An arginine stood in a loop of the target, offering a positive charge, a long flank to lean against and a backbone able to form hydrogen bonds. It belonged to a TIGR03067 domain-containing protein from Opitutaceae, and the binder facing it was a nanobody. Every structure here was computed, and every change in binding came from a model's assessment of the interface, with nothing measured.

The target sequence: MTESVSIEGRWQMLRGELAGEAAPELVARQSTIEFLAGRYQAIFGGQVVDRGAFELEGAAESAALTLHGHVGPNAGCTIPCVYQLRGDRLRVCYGLDGVRPTEFSTSTQHRRYLVTYRRLLA

The starting nanobody, numbered sequentially along its chain: QVKLEESGGGSVQAGGSLRLSCAASGHTSSFNDMGWFRQVPGKEREGVARILLRSGRTWYADSVRDRFTISQDNAKNTVYLQMNSLKLEDTAIYYCTLRTKKIGGGLGSTTVWGQGTQVTVSS

The two are predicted to dock like this:
């Protein structure tokens, strides 16, 4: 495999942060996200709770990810994100207020959700 | 428990105005943002407007920008949606939403939904 740098696949949440507060361990253990064929699904406790389309735009020094929510609490919303892939790890900073993050950190002025995932093999 | 109380819906002629209100009660220190979605039966819900309660920053869907204004009354934990220059396509059920700082499933936030209020725009 000469090209393993792809966001596509299933990802287990390891930790997350919203407005400076860490996600509870029980939430993290039950949370996965899947990216496949232009679609995303956020899964909690074995159930799809948020889904829609995604797009990628690569700049030289940053990678943009944009989600278009179709079902769930983000239905009808566009969520501009930034992401980093490194081996089996994915970091995503979700701009939940519709403003693309400029860094991998949370903010009290902008609703940002910063998550670290590990790729699920299967 | 957090509760949302919506009011202000109804019928109006095209070009008219309505003002929706949504009051939130509960653990106010956990509130992050409030806003409005709308849904035409048989279609997906659409975000309309949102306000970050701490900063006052707002967001609007392109279809309502410059016609709708969201505002807040911090003392009453209430948000308002002033809807001006209403069009037939604005007819929908409007839902107030509140997102808390609590991290839940999905993309990280717990959303509280109001029961919805009908807005009907006629010619």
């Amino acid at each position: 495999m000469t090209e393993s740098v792809s966001i596509e696949g299933r990802w287990q949440m390891l930790r997350g942060e919203l407005a400076g507060e860490a996600a509870p361990e029980l939430v993290a253990r039950q949370s996965t996200i899947e990216f496949l064929a232009g679609r995303y699904q956020a899964i909690f406790g074995g159930q799809v709770v948020d889904r829609g389309a995604f797009e990628l735009e690569g700049a030289a020094e940053s990678a943009a990810l944009t989600l278009h929510g179709h079902v769930g609490p983000n239905a009808g919303c566009t969520i501009p994100c930034v992401y980093q892939l490194r081996g089996d790890r994915l970091r995503v900073c979700y701009g939940l207020d519709g403003v693309r993050p400029t860094e991998f950190s949370t903010s009290t002025q902008h609703r940002r959700y910063l998550v670290t995932y590990r790729r699920l093999l299967a | 428990q957090v509760k949302l109380e919506e009011s202000g819906g109804g019928s109006v002629q095209a070009g008219g105005s309505l003002r929706l209100s949504c009051a939130a009660s509960g653990h106010t220190s956990s509130f992050n943002d409030m806003g409005w979605f709308r849904q035409v039966p048989g279609k997906e819900r659409e975000g309309v407007a949102r306000i970050l309660l701490r900063s006052g920053r707002t967001w609007y869907a392109d279809s309502v920008r410059d016609r709708f204004t969201i505002s807040q009354d911090n003392a009453k934990n209430t948000v308002y949606l002033q809807m001006n220059s209403l069009k037939l396509e604005d007819t929908a059920i409007y839902y107030c939403t509140l997102r808390t700082k609590k991290i839940g499933g999905g993309l990280g936030s717990t959303t509280v939904w109001g029961q919805g209020t009908q807005v009907t725009v006629s010619s």

That arginine was Arg111. It formed a salt bridge with the binder's Asp33, while the binder's CDR3 reached across to the target's Leu18 and Tyr94.

The first mutant had leucine in place of Asn32, a CDR1 residue that lay against the target's Arg111. Predicted affinity was higher, and this became the current lead. The pose shifted: the leucine touched the target's Leu96 as well as Arg111, the binder's Ser29 gained a backbone hydrogen bond to Arg111, and the salt bridge disappeared. Pairing the two leucines probably favored the new seating.

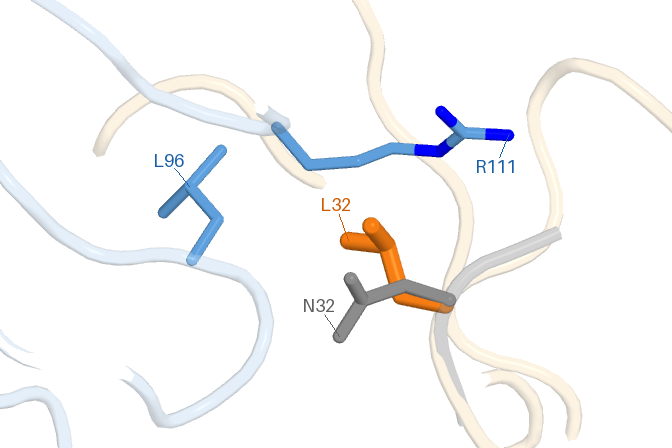
Leucine in place of Asn32, with the old binder laid onto the new pose, the old side chain gray, the new one orange, and the target's Leu96 and Arg111 blue. In every panel, a dashed line is a polar contact in that particular model; the text counts only contacts that most of the models share.

Next, in CDR3, came serine in place of Gly106, whose backbone bonded to the target's Asn74, and methionine in place of Leu107, which sat against the target's Tyr40, Ala42, Asp50 and Tyr94. Predicted binding was reduced. Serine added a hydrogen bond to Asp50, and methionine reached the target's Leu67 and Tyr113 but left Ala42. Flexible methionine may have fitted less snugly, though either edit could have been responsible.

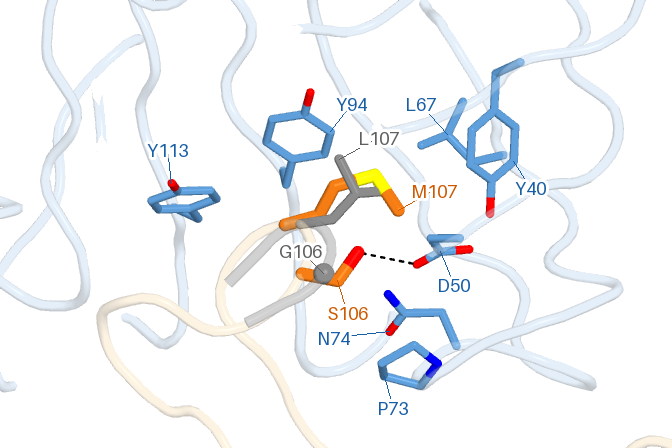
Serine in place of Gly106 and methionine in place of Leu107, with the target's Tyr40, Asp50, Asn74 and Tyr94.

Another mutant combined histidine in place of Ile103, which rested on the target's Leu18, Glu21, Ala23, Pro24 and Val27, with alanine in place of Gly106. The pair improved predicted binding and was carried forward. Histidine kept those neighbors except Val27. Alanine preserved the bond to Asn74, and its methyl met the target's Val49, Asp50 and Pro73. Filling that gap was a plausible gain, but the edits shared the credit.

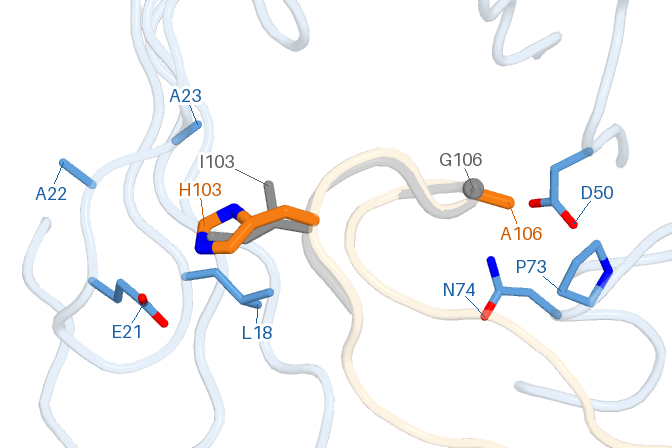
Histidine in place of Ile103 and alanine in place of Gly106, near the target's Leu18, Glu21, Asp50 and Pro73.

Then came leucine in place of Lys101, which touched the target's Leu18, Ala19 and Arg111, and alanine in place of Thr111, which hydrogen-bonded to the backbone of the target's Pro73. Predicted affinity was higher again, making this the current lead. Leucine stayed on Leu18, and alanine stayed on Pro73 without the bond. Removing a positive charge beside Arg111 may have helped.

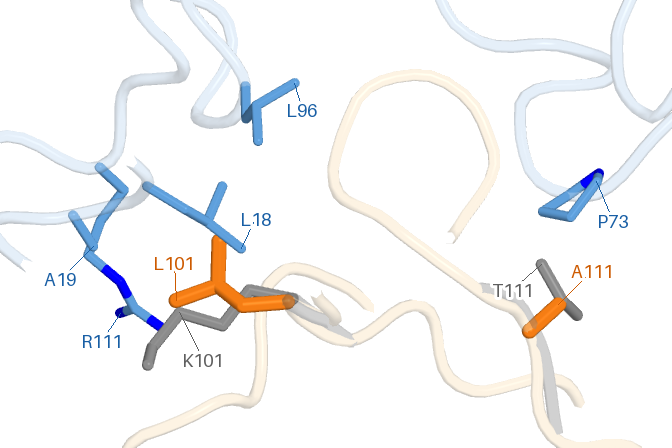
Leucine in place of Lys101 and alanine in place of Thr111, with the target's Leu18, Pro73 and Arg111.

Alanine in place of Leu107 was tried alone, shortening a side chain then nestled among the target's Tyr40, Ala42, Tyr94 and Tyr113. The mutant had lower predicted affinity. Of those partners only Tyr94 remained, suggesting that this aromatic patch needed more hydrophobic bulk than a methyl supplied.

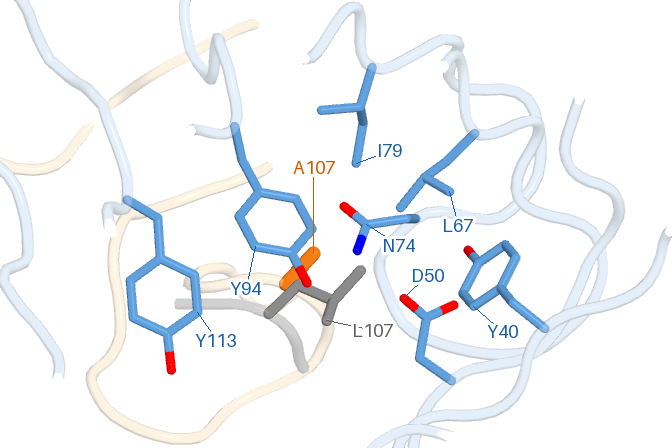
Alanine in place of Leu107, with the target's Tyr40, Tyr94 and Tyr113.

Glutamate in place of the same Leu107 was paired with phenylalanine in place of Leu32, which leaned on the target's Leu96. Predicted binding was sharply reduced. The model could not place the nanobody reliably, so there were no contacts to interpret. Burying a negative charge near the target's Asp50 would be expected to be costly, although the ring might also have interfered.

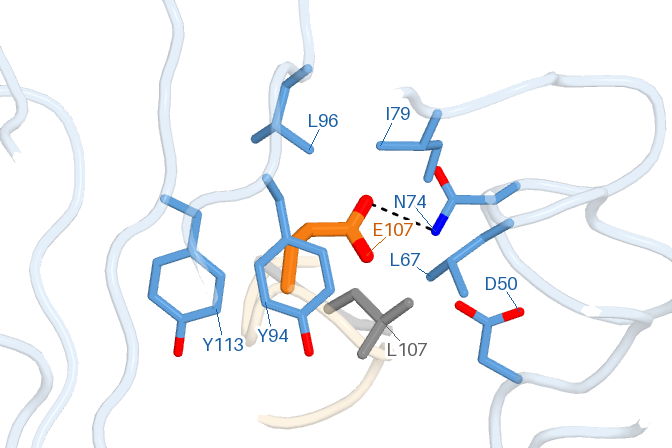
Glutamate in place of Leu107, with the target's Asp50, Tyr94 and Tyr113.

In CDR1, phenylalanine in place of Asp33 altered a residue that by then only grazed the target's Cys77. Predicted affinity was much lower. The ring settled on Cys77, but the binder's Arg50 lost that contact, its Phe37 left the target's Ala75, and its Arg54 lost a bond to the backbone of the target's Gln109. The added bulk seemed to disturb useful neighbors.

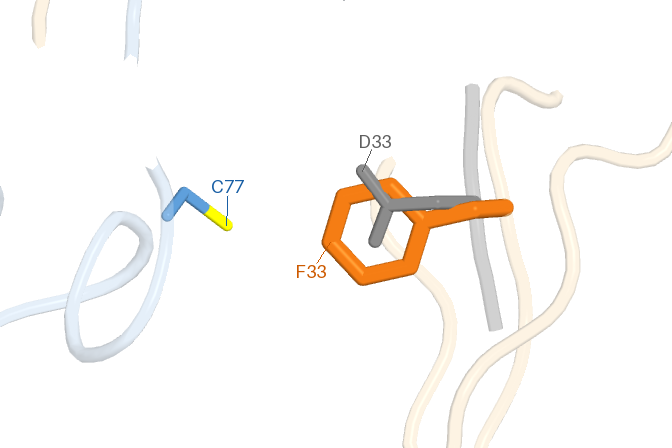
Phenylalanine in place of Asp33, beside the target's Cys77.

The following mutant carried tryptophan in place of His103, which lay along the target's Leu18, Glu21, Ala23 and Pro24, and glycine in place of Ala106, which touched the target's Val49, Asp50 and Pro73. Predicted binding was essentially unchanged, and the current lead stayed. Tryptophan spread onto the target's Glu17, Ala22, Val27 and Tyr113, while glycine kept only the bond to Asn74. A gain may have offset a loss.

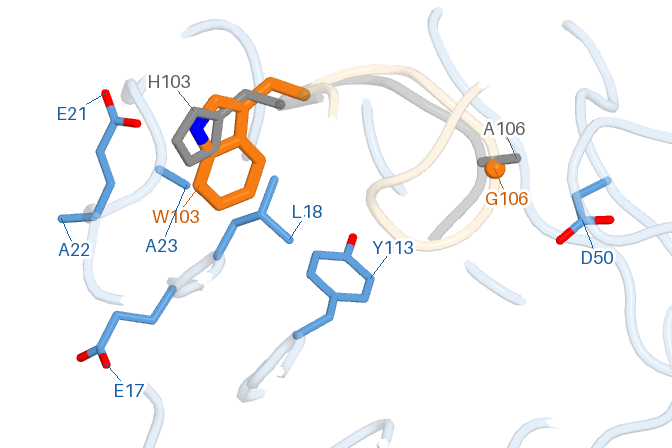
Tryptophan in place of His103 and glycine in place of Ala106, with the target's Glu17, Leu18, Asp50 and Tyr113.

Glycine in place of Ala106 was then combined with proline in place of His103, replacing the same side chains. This time predicted binding was reduced. Proline touched just the target's Leu18, Pro24 and Val27. Since both mutants shared the glycine, proline appeared less suitable than tryptophan, perhaps because it covered less surface or constrained the loop.

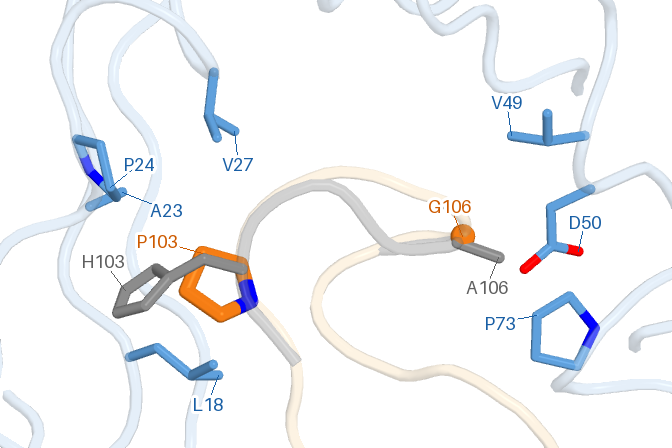
Proline in place of His103 and glycine in place of Ala106, with the target's Leu18, Pro24, Val27 and Asp50.

Isoleucine in place of His103 came with methionine in place of Arg50, a CDR2 residue that bonded to the backbone of the target's Gly76 and lay against Cys77. The result was lower predicted affinity. Isoleucine missed the target's Glu21, and methionine merely brushed that backbone. Losing arginine's hydrogen bond was a likely cost, though it was not isolated.

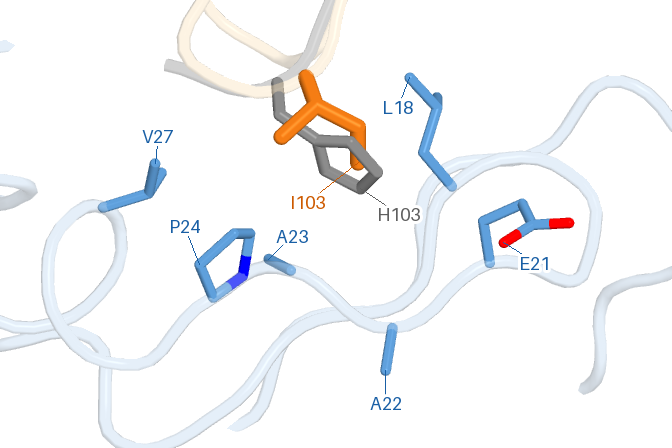
Isoleucine in place of His103, with the target's Leu18, Glu21, Ala23 and Pro24.

Back in CDR3 came leucine in place of Thr100, which had no lasting target contact, and alanine in place of Ser109, which hydrogen-bonded to the target's Asn74. Predicted binding was improved, and the mutant became the current lead. Leucine found no steady partner either, and alanine only skimmed the target's Pro73 and Asn74. The contacts did not explain the gain.

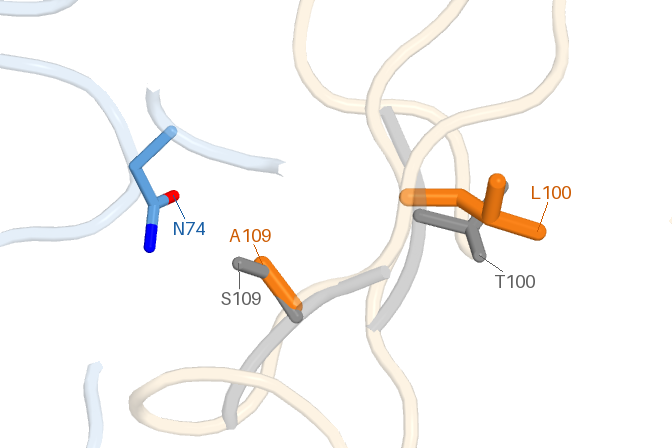
Leucine in place of Thr100 and alanine in place of Ser109, with the target's Asn74.

A CDR2 mutant had histidine in place of Arg50, now bonded to the backbone of the target's Ala75, and glycine in place of Arg54, which bonded to the backbone of the target's Gln109 and lay against Arg111. Predicted affinity was far lower. Neither replacement held on to the target. The arginines' reach to backbone oxygens apparently mattered more than any relief from charge repulsion near Arg111.

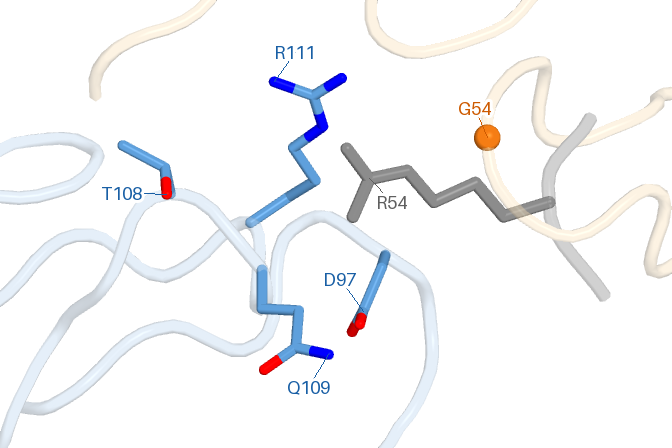
Glycine in place of Arg54, with the target's Gln109 and Arg111.

Phenylalanine in place of Leu32, the partner of the target's Leu96, was next joined by tyrosine in place of Leu101, which touched the target's Leu18 and Arg111. Predicted binding was greatly reduced. Yet both rings added contacts, phenylalanine with the target's Asp97 and Arg111, and tyrosine with its Leu96 and Arg112. The binder's Arg54 no longer rested on Arg111, so crowding there was one possible cause.

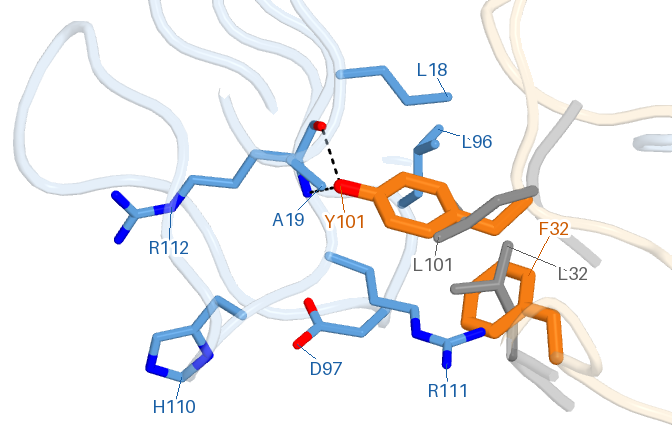
Phenylalanine in place of Leu32 and tyrosine in place of Leu101, around the target's Leu96, Arg111 and Arg112.

Asparagine in place of Asp33, at the edge of the target's Cys77, accompanied serine in place of Leu107, which covered the target's Tyr40, Ala42 and Tyr94. This mutant's predicted affinity was much lower. Asparagine still grazed Cys77, while serine lost its hold on the aromatic patch. That echoed the earlier alanine, although removing aspartate's charge might have contributed.

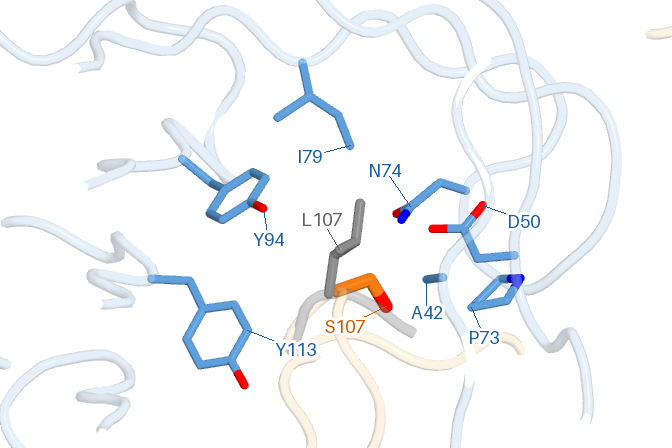
Serine in place of Leu107, with the target's Ala42, Tyr94 and Tyr113.

Glycine in place of Leu32, on the target's Leu96, was tested with glycine in place of Leu52, a CDR2 residue in light contact with the target's Asp97 and Gly98. Predicted binding was steeply reduced. Neither glycine kept steady contact, and the binder's Arg54 lost its bond to the target's Gln109. Stripping both side chains probably removed packing and loosened the loops.

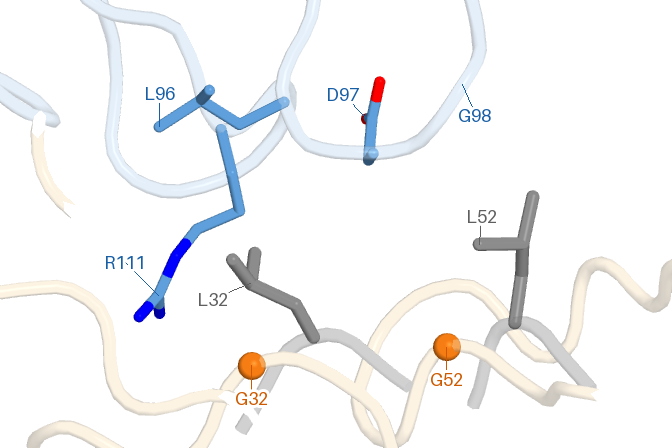
Glycine in place of both Leu32 and Leu52, near the target's Leu96, Asp97 and Gly98.

Valine in place of Leu32 also changed the partner of the target's Leu96, while leucine in place of Arg50 changed the residue facing the target's Ala75 and Cys77. Predicted affinity was far lower, and no dependable binding pose emerged. Valine had less reach and leucine had no side-chain hydrogen-bond donor, so either could have undermined the fit.

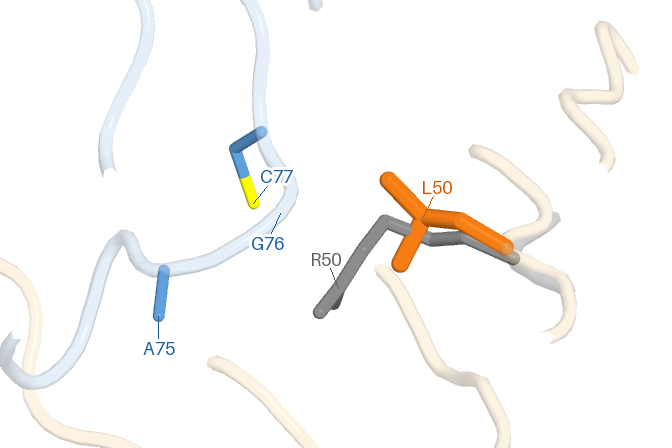
Leucine in place of Arg50, with the mutant laid onto the earlier design's pose beside the target's Ala75, Gly76 and Cys77.

The best design overall was therefore the lead that had gained Leu100 and Ala109, on top of Leu32, Leu101, His103, Ala106 and Ala111. Its predicted affinity was far higher than the starting nanobody's, and its interface was modelled with confidence.

Its sequence: QVKLEESGGGSVQAGGSLRLSCAASGHTSSFLDMGWFRQVPGKEREGVARILLRSGRTWYADSVRDRFTISQDNAKNTVYLQMNSLKLEDTAIYYCTLRLLKHGGALGATAVWGQGTQVTVSS

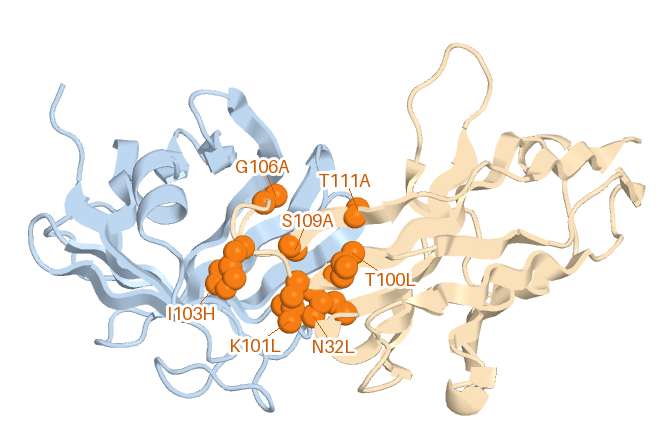
The whole final complex, with the target pale blue, the binder pale orange and the side chains that differed from the start as orange spheres.

For this target, the predictions favored leucine at binder position 107 on the target's Tyr40, Ala42 and Tyr94, and leucine at binder position 32 against its Leu96. Mostly on evidence from paired edits, they also favored leucine at 101 and histidine at 103 beside the target's Leu18, with tryptophan tolerated at 103, and a small alanine at 106 by the target's Asp50 and Pro73. The binder's Arg50 and Arg54 supplied long hydrogen-bond donors to the target's backbone, and its unedited Arg57 and Arg99 did likewise. The target's Arg111 was held by packing and backbone bonds, without the original salt bridge.

The predictions disfavored shrinking the binder's Leu107 or putting phenylalanine at 33. In combinations, they also went against polar or charged residues at 107, proline at 103, aromatic rings together at 32 and 101, and replacing Leu32 or the arginines at 50 and 54.